# Side-chain changes in a nanobody against TsaB

The target was TsaB from Alphaproteobacteria, the dimerization subunit of the tRNA (adenosine(37)-N6)-threonylcarbamoyltransferase complex. The site was a mostly helical surface, with a hydrophobic patch, a cluster of polar amides and an arginine.

Target sequence: MNFLAIDISLDNFNLLIGNEKSIIFSKTAKINKDRSQILFDTLNYIQNEKIFEYNKLGIIYSTIGPGNFNGIRISISTIKAFKLVYQKLNISGVSSLDALIRSKSKSDLNACVAIKSSPGYLYTQCYDKFFKPLNNVEVLCLENEIKLPISKNSFRLIGNGSEDLAEKLDCKVTRHNNNTITIEGLYDSINSMINNNNYIDPTPLYLRNTNIVKPAKWKKAPIV

Starting nanobody: DVQLQASGGGSVQAGGSLRLSCVASQNIDFSDAAGWYRQVPGSQRERVALIFLNNIKYAGSVEGRFTISRDNAKNSIYLQMNNLKPEDSAVYYCRAFLEDDYWGQGTQVTVSS

Structure prediction before any mutation:
Amino acid sequence: MNFLAIDISLDNFNLLIGNEKSIIFSKTAKINKDRSQILFDTLNYIQNEKIFEYNKLGIIYSTIGPGNFNGIRISISTIKAFKLVYQKLNISGVSSLDALIRSKSKSDLNACVAIKSSPGYLYTQCYDKFFKPLNNVEVLCLENEIKLPISKNSFRLIGNGSEDLAEKLDCKVTRHNNNTITIEGLYDSINSMINNNNYIDPTPLYLRNTNIVKPAKWKKAPIV
Amino acid sequence: DVQLQASGGGSVQAGGSLRLSCVASQNIDFSDAAGWYRQVPGSQRERVALIFLNNIKYAGSVEGRFTISRDNAKNSIYLQMNNLKPEDSAVYYCRAFLEDDYWGQGTQVTVSS
Repeated sequence: MNFLAIDISLDNFNLLIGNEKSIIFSKTAKINKDRSQILFDTLNYIQNEKIFEYNKLGIIYSTIGPGNFNGIRISISTIKAFKLVYQKLNISGVSSLDALIRSKSKSDLNACVAIKSSPGYLYTQCYDKFFKPLNNVEVLCLENEIKLPISKNSFRLIGNGSEDLAEKLDCKVTRHNNNTITIEGLYDSINSMINNNNYIDPTPLYLRNTNIVKPAKWKKAPIV
Repeated sequence: DVQLQASGGGSVQAGGSLRLSCVASQNIDFSDAAGWYRQVPGSQRERVALIFLNNIKYAGSVEGRFTISRDNAKNSIYLQMNNLKPEDSAVYYCRAFLEDDYWGQGTQVTVSS
């Protein structure tokens, strides 16, 4: 089954067309300014150069976050627009955290991915050495006691929240303080979903987690 | 505030032509995902023409007679309607559906026998 995958949630633009056996087309680019322009230029290029016919897609994936609000919104809106035009097409989300962890070299260590949210807060999820999630995505408050579903043994921290989280931990950890998703990581994440018959509703993660547990001092936060 | 402004409707004899326009406000990302719909009273809105990523799709009943186009500099889409028939009479609505789902207010087209 042919699929298209779009990720503009973190540091890079990633777009790929593939199937379980191979990648047919891929593009990675650094995001400088206009996330929608690079997406639509790429999609038009594929169509204009006849690299792939979109009516032959079975499914389209978009990362749902965490990450850049506008990038996630545009990516998800794009796959929904594809569904309106190609009515037989299926659409699904994919975790940006899952794609990010799979973008790193394999290790014998478990890992936690940590992405900055609002000040003092991180999105986190922990994984075993086989990239299996150990918990659901959680929002951590750095002022609270930090408990991770991972042993005191060596593990990796991944993402732009790694340094902040490392300062709160009572053990030594290897850190990879960047948010770089790769084509290979995105492809592996999608194949894992296909192999396990997984589906993620293509709703932005930030809309799912509108109820942050608020400390008492947050009730006095400035209103716009 | 009206976010999509449709215009260009009117009355015309069968075989005539009209050109509809739809202007989006600057706060709307008028993108490659837009189109025209029409509605006869008592019926559901039906798709007339869509633009998506330079791919254009027409309803079979209007193919060859209607042309959708866009002018990004004016943040506008158009529907050129040629060889109009009485069954084309309807309220025509523009739609933008990339980021959010926006609809114009409608413009009446009436085609006389």

Residues are numbered sequentially along each chain, not by an antibody scheme. Every structure and every verdict on binding here was predicted by computation, and none was measured.

In the starting model, the binder's CDR2 residues F52 and L53 covered target L43, A81, F82 and V85. In CDR3, F97 lay against target A81 and L84, L98 met target F40, and E99 formed a salt bridge with target R73. A change was carried forward only if it improved on the best design so far, called the working design.

## N54F+L98Y

Combining N54F in CDR2 with L98Y in CDR3 gave a large predicted loss against the starting design. Binder N54 had only grazed target N44, Q47 and N48, while L98 had rested on target F40 and hydrogen-bonded through its backbone to S77. The variant could not be placed reliably. Either new ring may have been too bulky, and neither was kept.

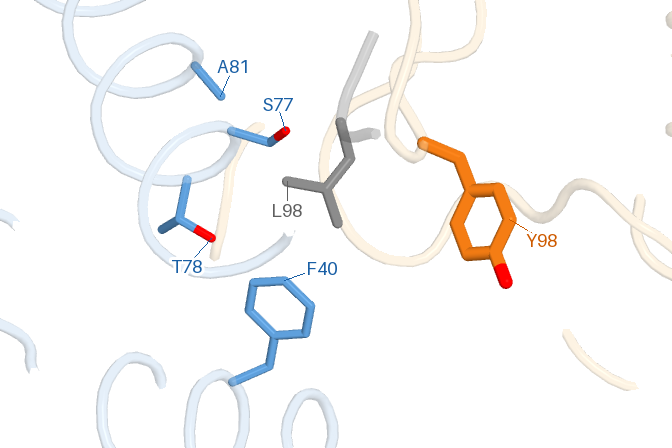
L98Y laid onto the earlier pose near target F40, S77, T78 and A81, with the old side chain gray, the new one orange and target residues blue. Throughout, dashed lines are the polar contacts of just the one model drawn; the text follows the consensus of the predictions, so the two can differ.

## D32F+N55R

With D32F in CDR1 and N55R in CDR2, the nanobody outperformed the start in silico and became the working design. Binder D32 had scarcely reached target F40 and N44, whereas F32 packed against F40 and T78. Binder R55 lay against target Q47, replacing the hydrogen bond from N55 to target Y86. The pose shifted, and binder L98 left target F40. A phenyl ring plausibly suited this hydrophobic patch better than a carboxylate, though neither change was tested alone.

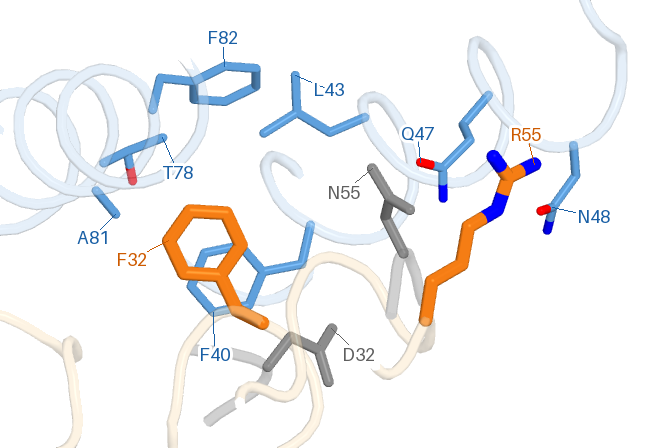
D32F+N55R among target F40, L43, Q47 and T78.

## F52S

The predicted effect of F52S in CDR2 was negative, so F52 stayed. Its ring had covered target A81, F82 and V85, while serine offered a hydrogen bond to the A81 backbone. The binder moved, gaining some packing around target S77 and A81, but its L53 lost contact with target L43 and Q47. The new contacts apparently did not repay the lost hydrophobic burial.

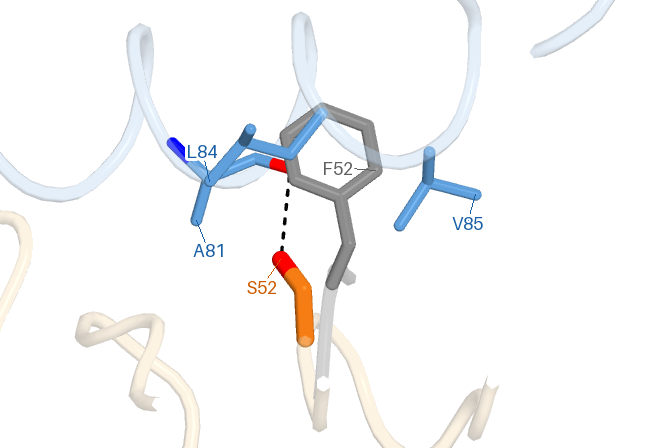
F52S beside target A81, L84 and V85, with the old binder laid onto the new pose.

## L53H+D100Q

The design carrying L53H in CDR2 and D100Q in CDR3 underperformed the working design by a wide margin in silico. Binder L53 had nestled against target L43 and Y54, with a backbone hydrogen bond to Q47, and binder D100 had formed a salt bridge with target R73. No dependable pose emerged. A polar ring at a hydrophobic spot, the missing charge, or both could have been responsible.

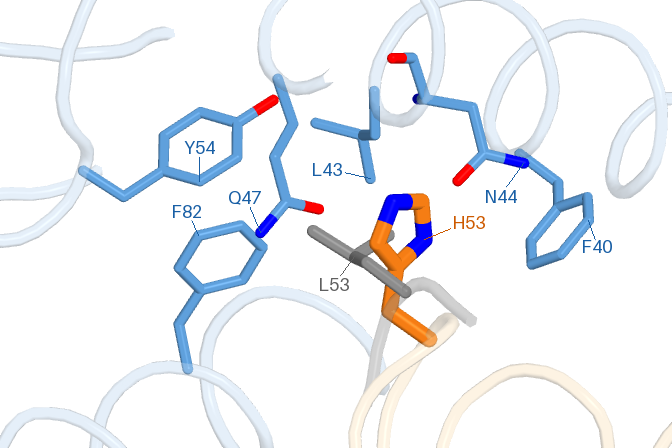
L53H with target L43, Q47, Y54 and F82.

## L53F

L53F alone brought a large predicted loss. Leucine had fitted against target L43 and Y54, but with phenylalanine the model found no convincing placement. Hydrophobicity was therefore not enough. This spot probably needed leucine's size and branched shape, a reading also consistent with the histidine design.

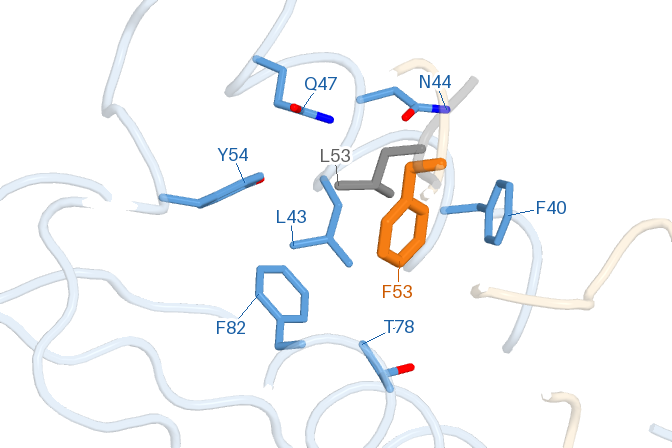
L53F with target F40, L43, Y54 and F82.

## N54R

N54R in CDR2 produced a predicted gain and joined D32F+N55R in the working design. The asparagine had only brushed target N44, while the arginine reached target F40, and binder F52 added contact with target Y86. Arginine's long chain and flat guanidinium group can both lie against an aromatic ring, which may explain the benefit.

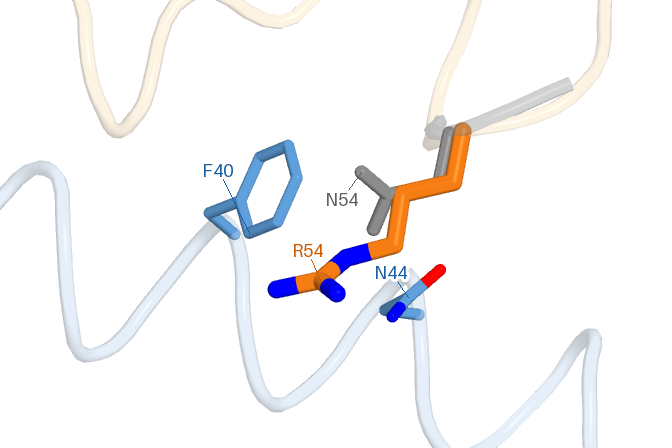
N54R beside target F40 and N44.

## F32P+F97Y

Pairing F32P in CDR1 with F97Y in CDR3 had a negative predicted effect, and both were dropped. Binder F32 had by now spanned target L39, F40, L43, I74 and T78, whereas proline met F40, T78 and A81. Binder Y97 kept the phenylalanine's contacts with target K80, A81 and L84. Elsewhere, binder D100 lost its salt bridge and L53 its backbone bond to target Q47. Proline's shorter reach may have mattered, but an effect of the tyrosine could not be excluded.

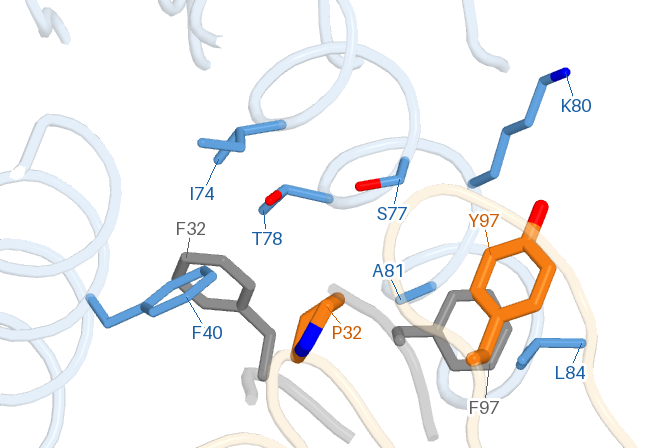
F32P+F97Y with target F40, T78, K80, A81 and L84.

## F52Y+Y102N

A large predicted loss followed F52Y in CDR2 plus Y102N in CDR3. Binder F52 had sat among target A81, F82, V85 and Y86, while Y102 had made only glancing contact with target R73. The variant had no trustworthy pose. A hydroxyl forced into a hydrophobic contact was one possible cause, although Y102 might also have supported its own loop.

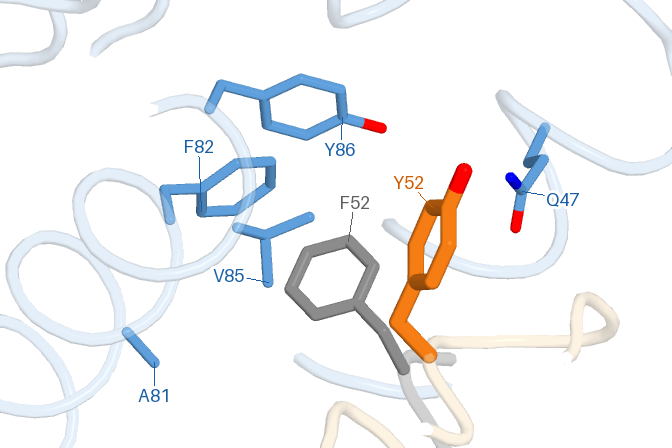
F52Y among target A81, F82, V85 and Y86.

## L98V+D101E

The CDR3 changes L98V+D101E underperformed heavily in silico. Binder V98 retained the backbone hydrogen bond to target S77, and E101 made no lasting contact where D101 had skimmed that serine. Binder R55 gained a hydrogen bond to target N48, and F52 lost target Y86. These modest differences did not explain so large a loss.

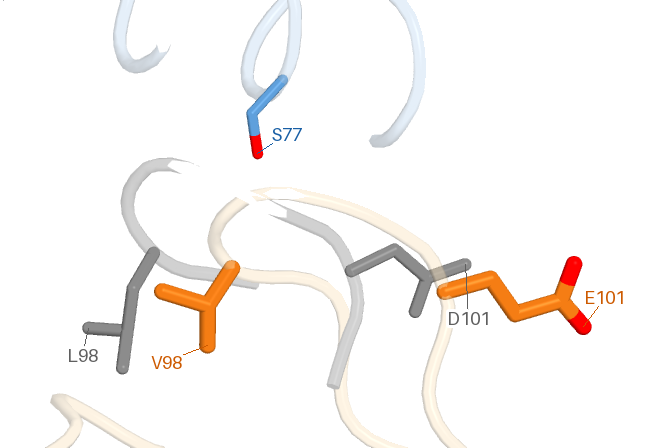
L98V+D101E near target S77.

## R54P+F97I

For R54P in CDR2 with F97I in CDR3, the predicted effect was strongly negative. Binder R54 had leaned on target F40, and F97 on target K80, A81 and L84, but the new complex could not be modelled with confidence. Proline may have distorted CDR2, or isoleucine may have replaced the broad ring poorly.

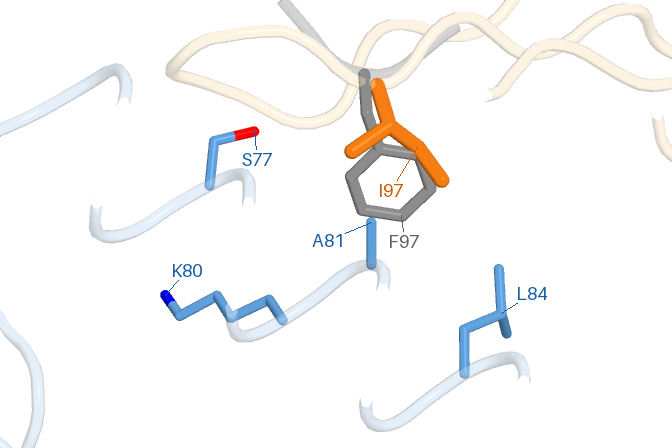
F97I laid onto the earlier pose, beside target S77, K80, A81 and L84.

## F30W+E99P

F30W in CDR1 and E99P in CDR3 together yielded a predicted gain, and both entered the working design. Binder F30 had touched target S36, Q37 and F40, yet W30 held no consistent contact. Binder E99 had rested against target R73, whereas P99 packed against S36, F40 and I74 and made a backbone hydrogen bond to R73.

The pose shifted, bringing the binder's framework R47 and CDR2 L50 against target L84, and its L53 against target F82. Binder F32, F52 and R55 gave up target T78, Y86 and Q47, respectively. Proline's compact, nonpolar ring plausibly suited its new neighbours, but its contribution was not separated from the tryptophan's.

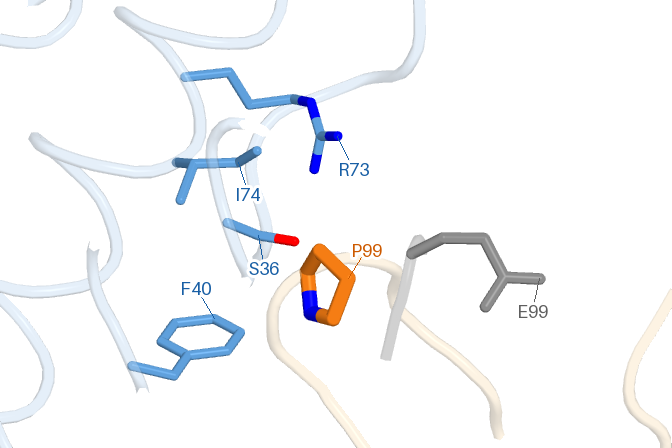
E99P with target S36, F40, R73 and I74, the old binder laid onto the new pose.

## F97Y+P99E

In CDR3, F97Y with the reversion P99E caused a large predicted loss against the new working design. Binder E99 formed a salt bridge with target R73 but lacked proline's packing on S36, F40 and I74. Binder F97 had been touching target V224, while Y97 lay on K80, A81 and L84. As the pose moved, binder R47 and L50 lost their packing on target L84, and L53 its bond to target Q47. The added salt bridge evidently did not compensate.

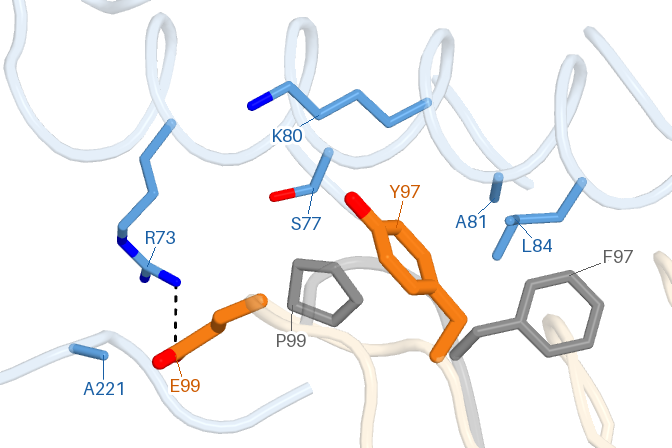
F97Y+P99E with target R73, K80, A81 and L84, the old binder laid onto the new pose.

## R54T

The single CDR2 change R54T underperformed markedly in silico. In the working design, binder R54 now hydrogen-bonded to target Q47 and N48, and threonine hardly reached those residues or N44. The pose shifted, again costing the packing of binder R47 and L50 on target L84 and the L53 backbone bond. Arginine's reach and hydrogen-bond donors probably helped hold this orientation.

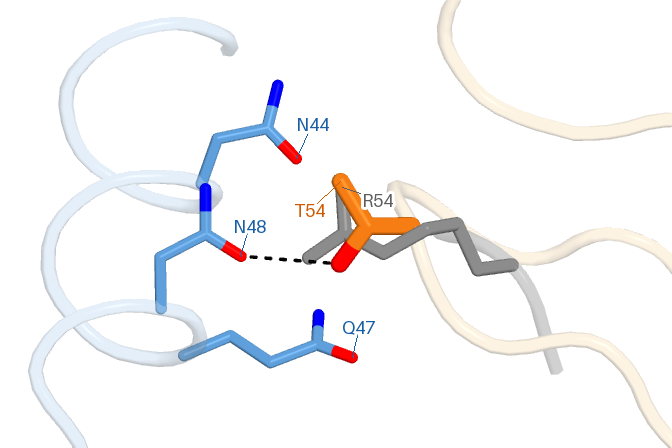
R54T beside target N44, Q47 and N48.

## S31N+F32P

Changing CDR1 by S31N+F32P led to a large predicted loss. Binder N31 met target F40, where serine had had no stable partner, and P32 touched target F40, T78 and A81, where phenylalanine had touched only F40. However, the binder moved and shed the same contacts with target L84 and Q47. Extra local packing seemed to come at the expense of the wider fit.

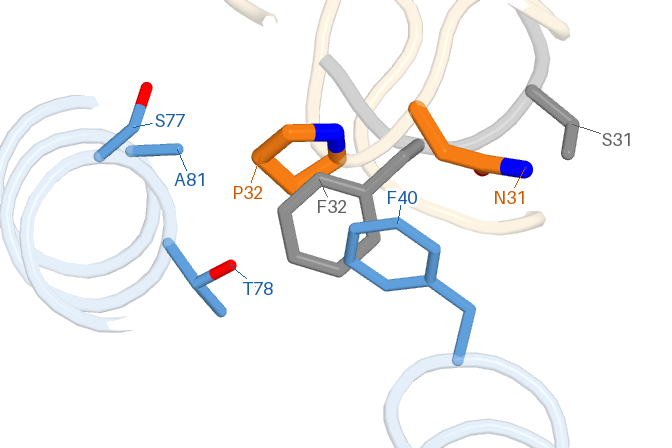
S31N+F32P with target F40, T78 and A81, the old binder laid onto the new pose.

## F32P+R54E

The predicted effect of F32P in CDR1 plus R54E in CDR2 was negative, leaving the working design unchanged. Binder P32 again met target F40, T78 and A81. Binder E54 hydrogen-bonded to target N44 and N48 instead of Q47 and N48, and the shifted pose lost the L53 backbone bond and the packing of R47 and L50 on target L84. Amides can partner either charge, which may have softened the loss, though the two changes were not separated.

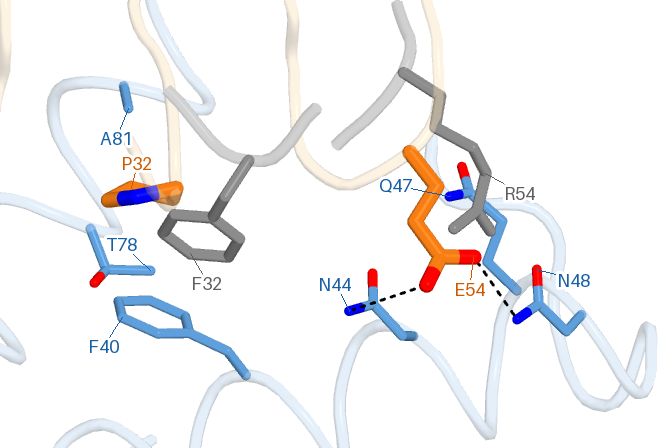
F32P+R54E with target F40, N44, Q47, N48 and T78.

## F30W+D32F+N54R+N55R+E99P

The best design carried these five changes. It far outperformed the start in silico, and its interface was predicted with confidence.

Final nanobody: DVQLQASGGGSVQAGGSLRLSCVASQNIDWSFAAGWYRQVPGSQRERVALIFLRRIKYAGSVEGRFTISRDNAKNSIYLQMNNLKPEDSAVYYCRAFLPDDYWGQGTQVTVSS

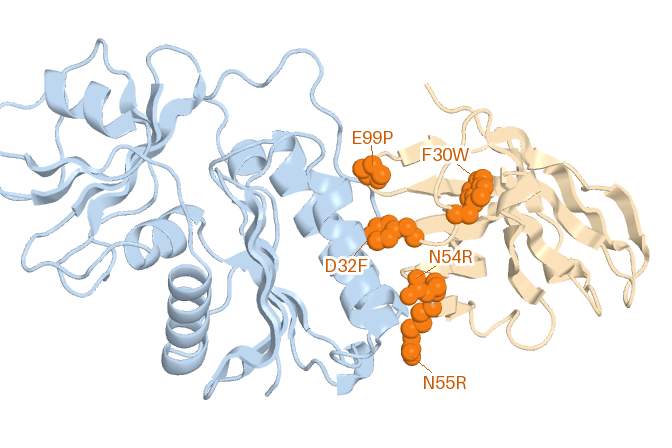
The whole final complex, with the target pale blue, the binder pale orange and side chains that differ from the start as orange spheres.

The predictions favored a hydrophobic centre built on CDR2: binder F52 against target A81, F82 and V85, L53 against target L43, Y54 and F82, and L50 against target L84 and V85. Beside it they favored a long hydrogen-bond donor at binder position 54, with arginine reaching target Q47 and N48. Single changes supported the choices at 52, 53 and 54.

Evidence from paired changes favored binder F32 on target F40, R55 on target V85 and Y86, and a compact P99 against target S36, F40 and I74. The preferred model also kept binder F97 on target V224, L98 on target F40 and S77, and an acidic D100 paired with target R73.

On the binder, the predictions argued against a small polar residue at 52, a ring at 53 and a short side chain at 54. Every design with proline at 32 or a replacement at 97 or 98 also lost ground, though always alongside another change. Overall they favored preserving the fit across target Q47 and L84 over adding a local contact that displaced it.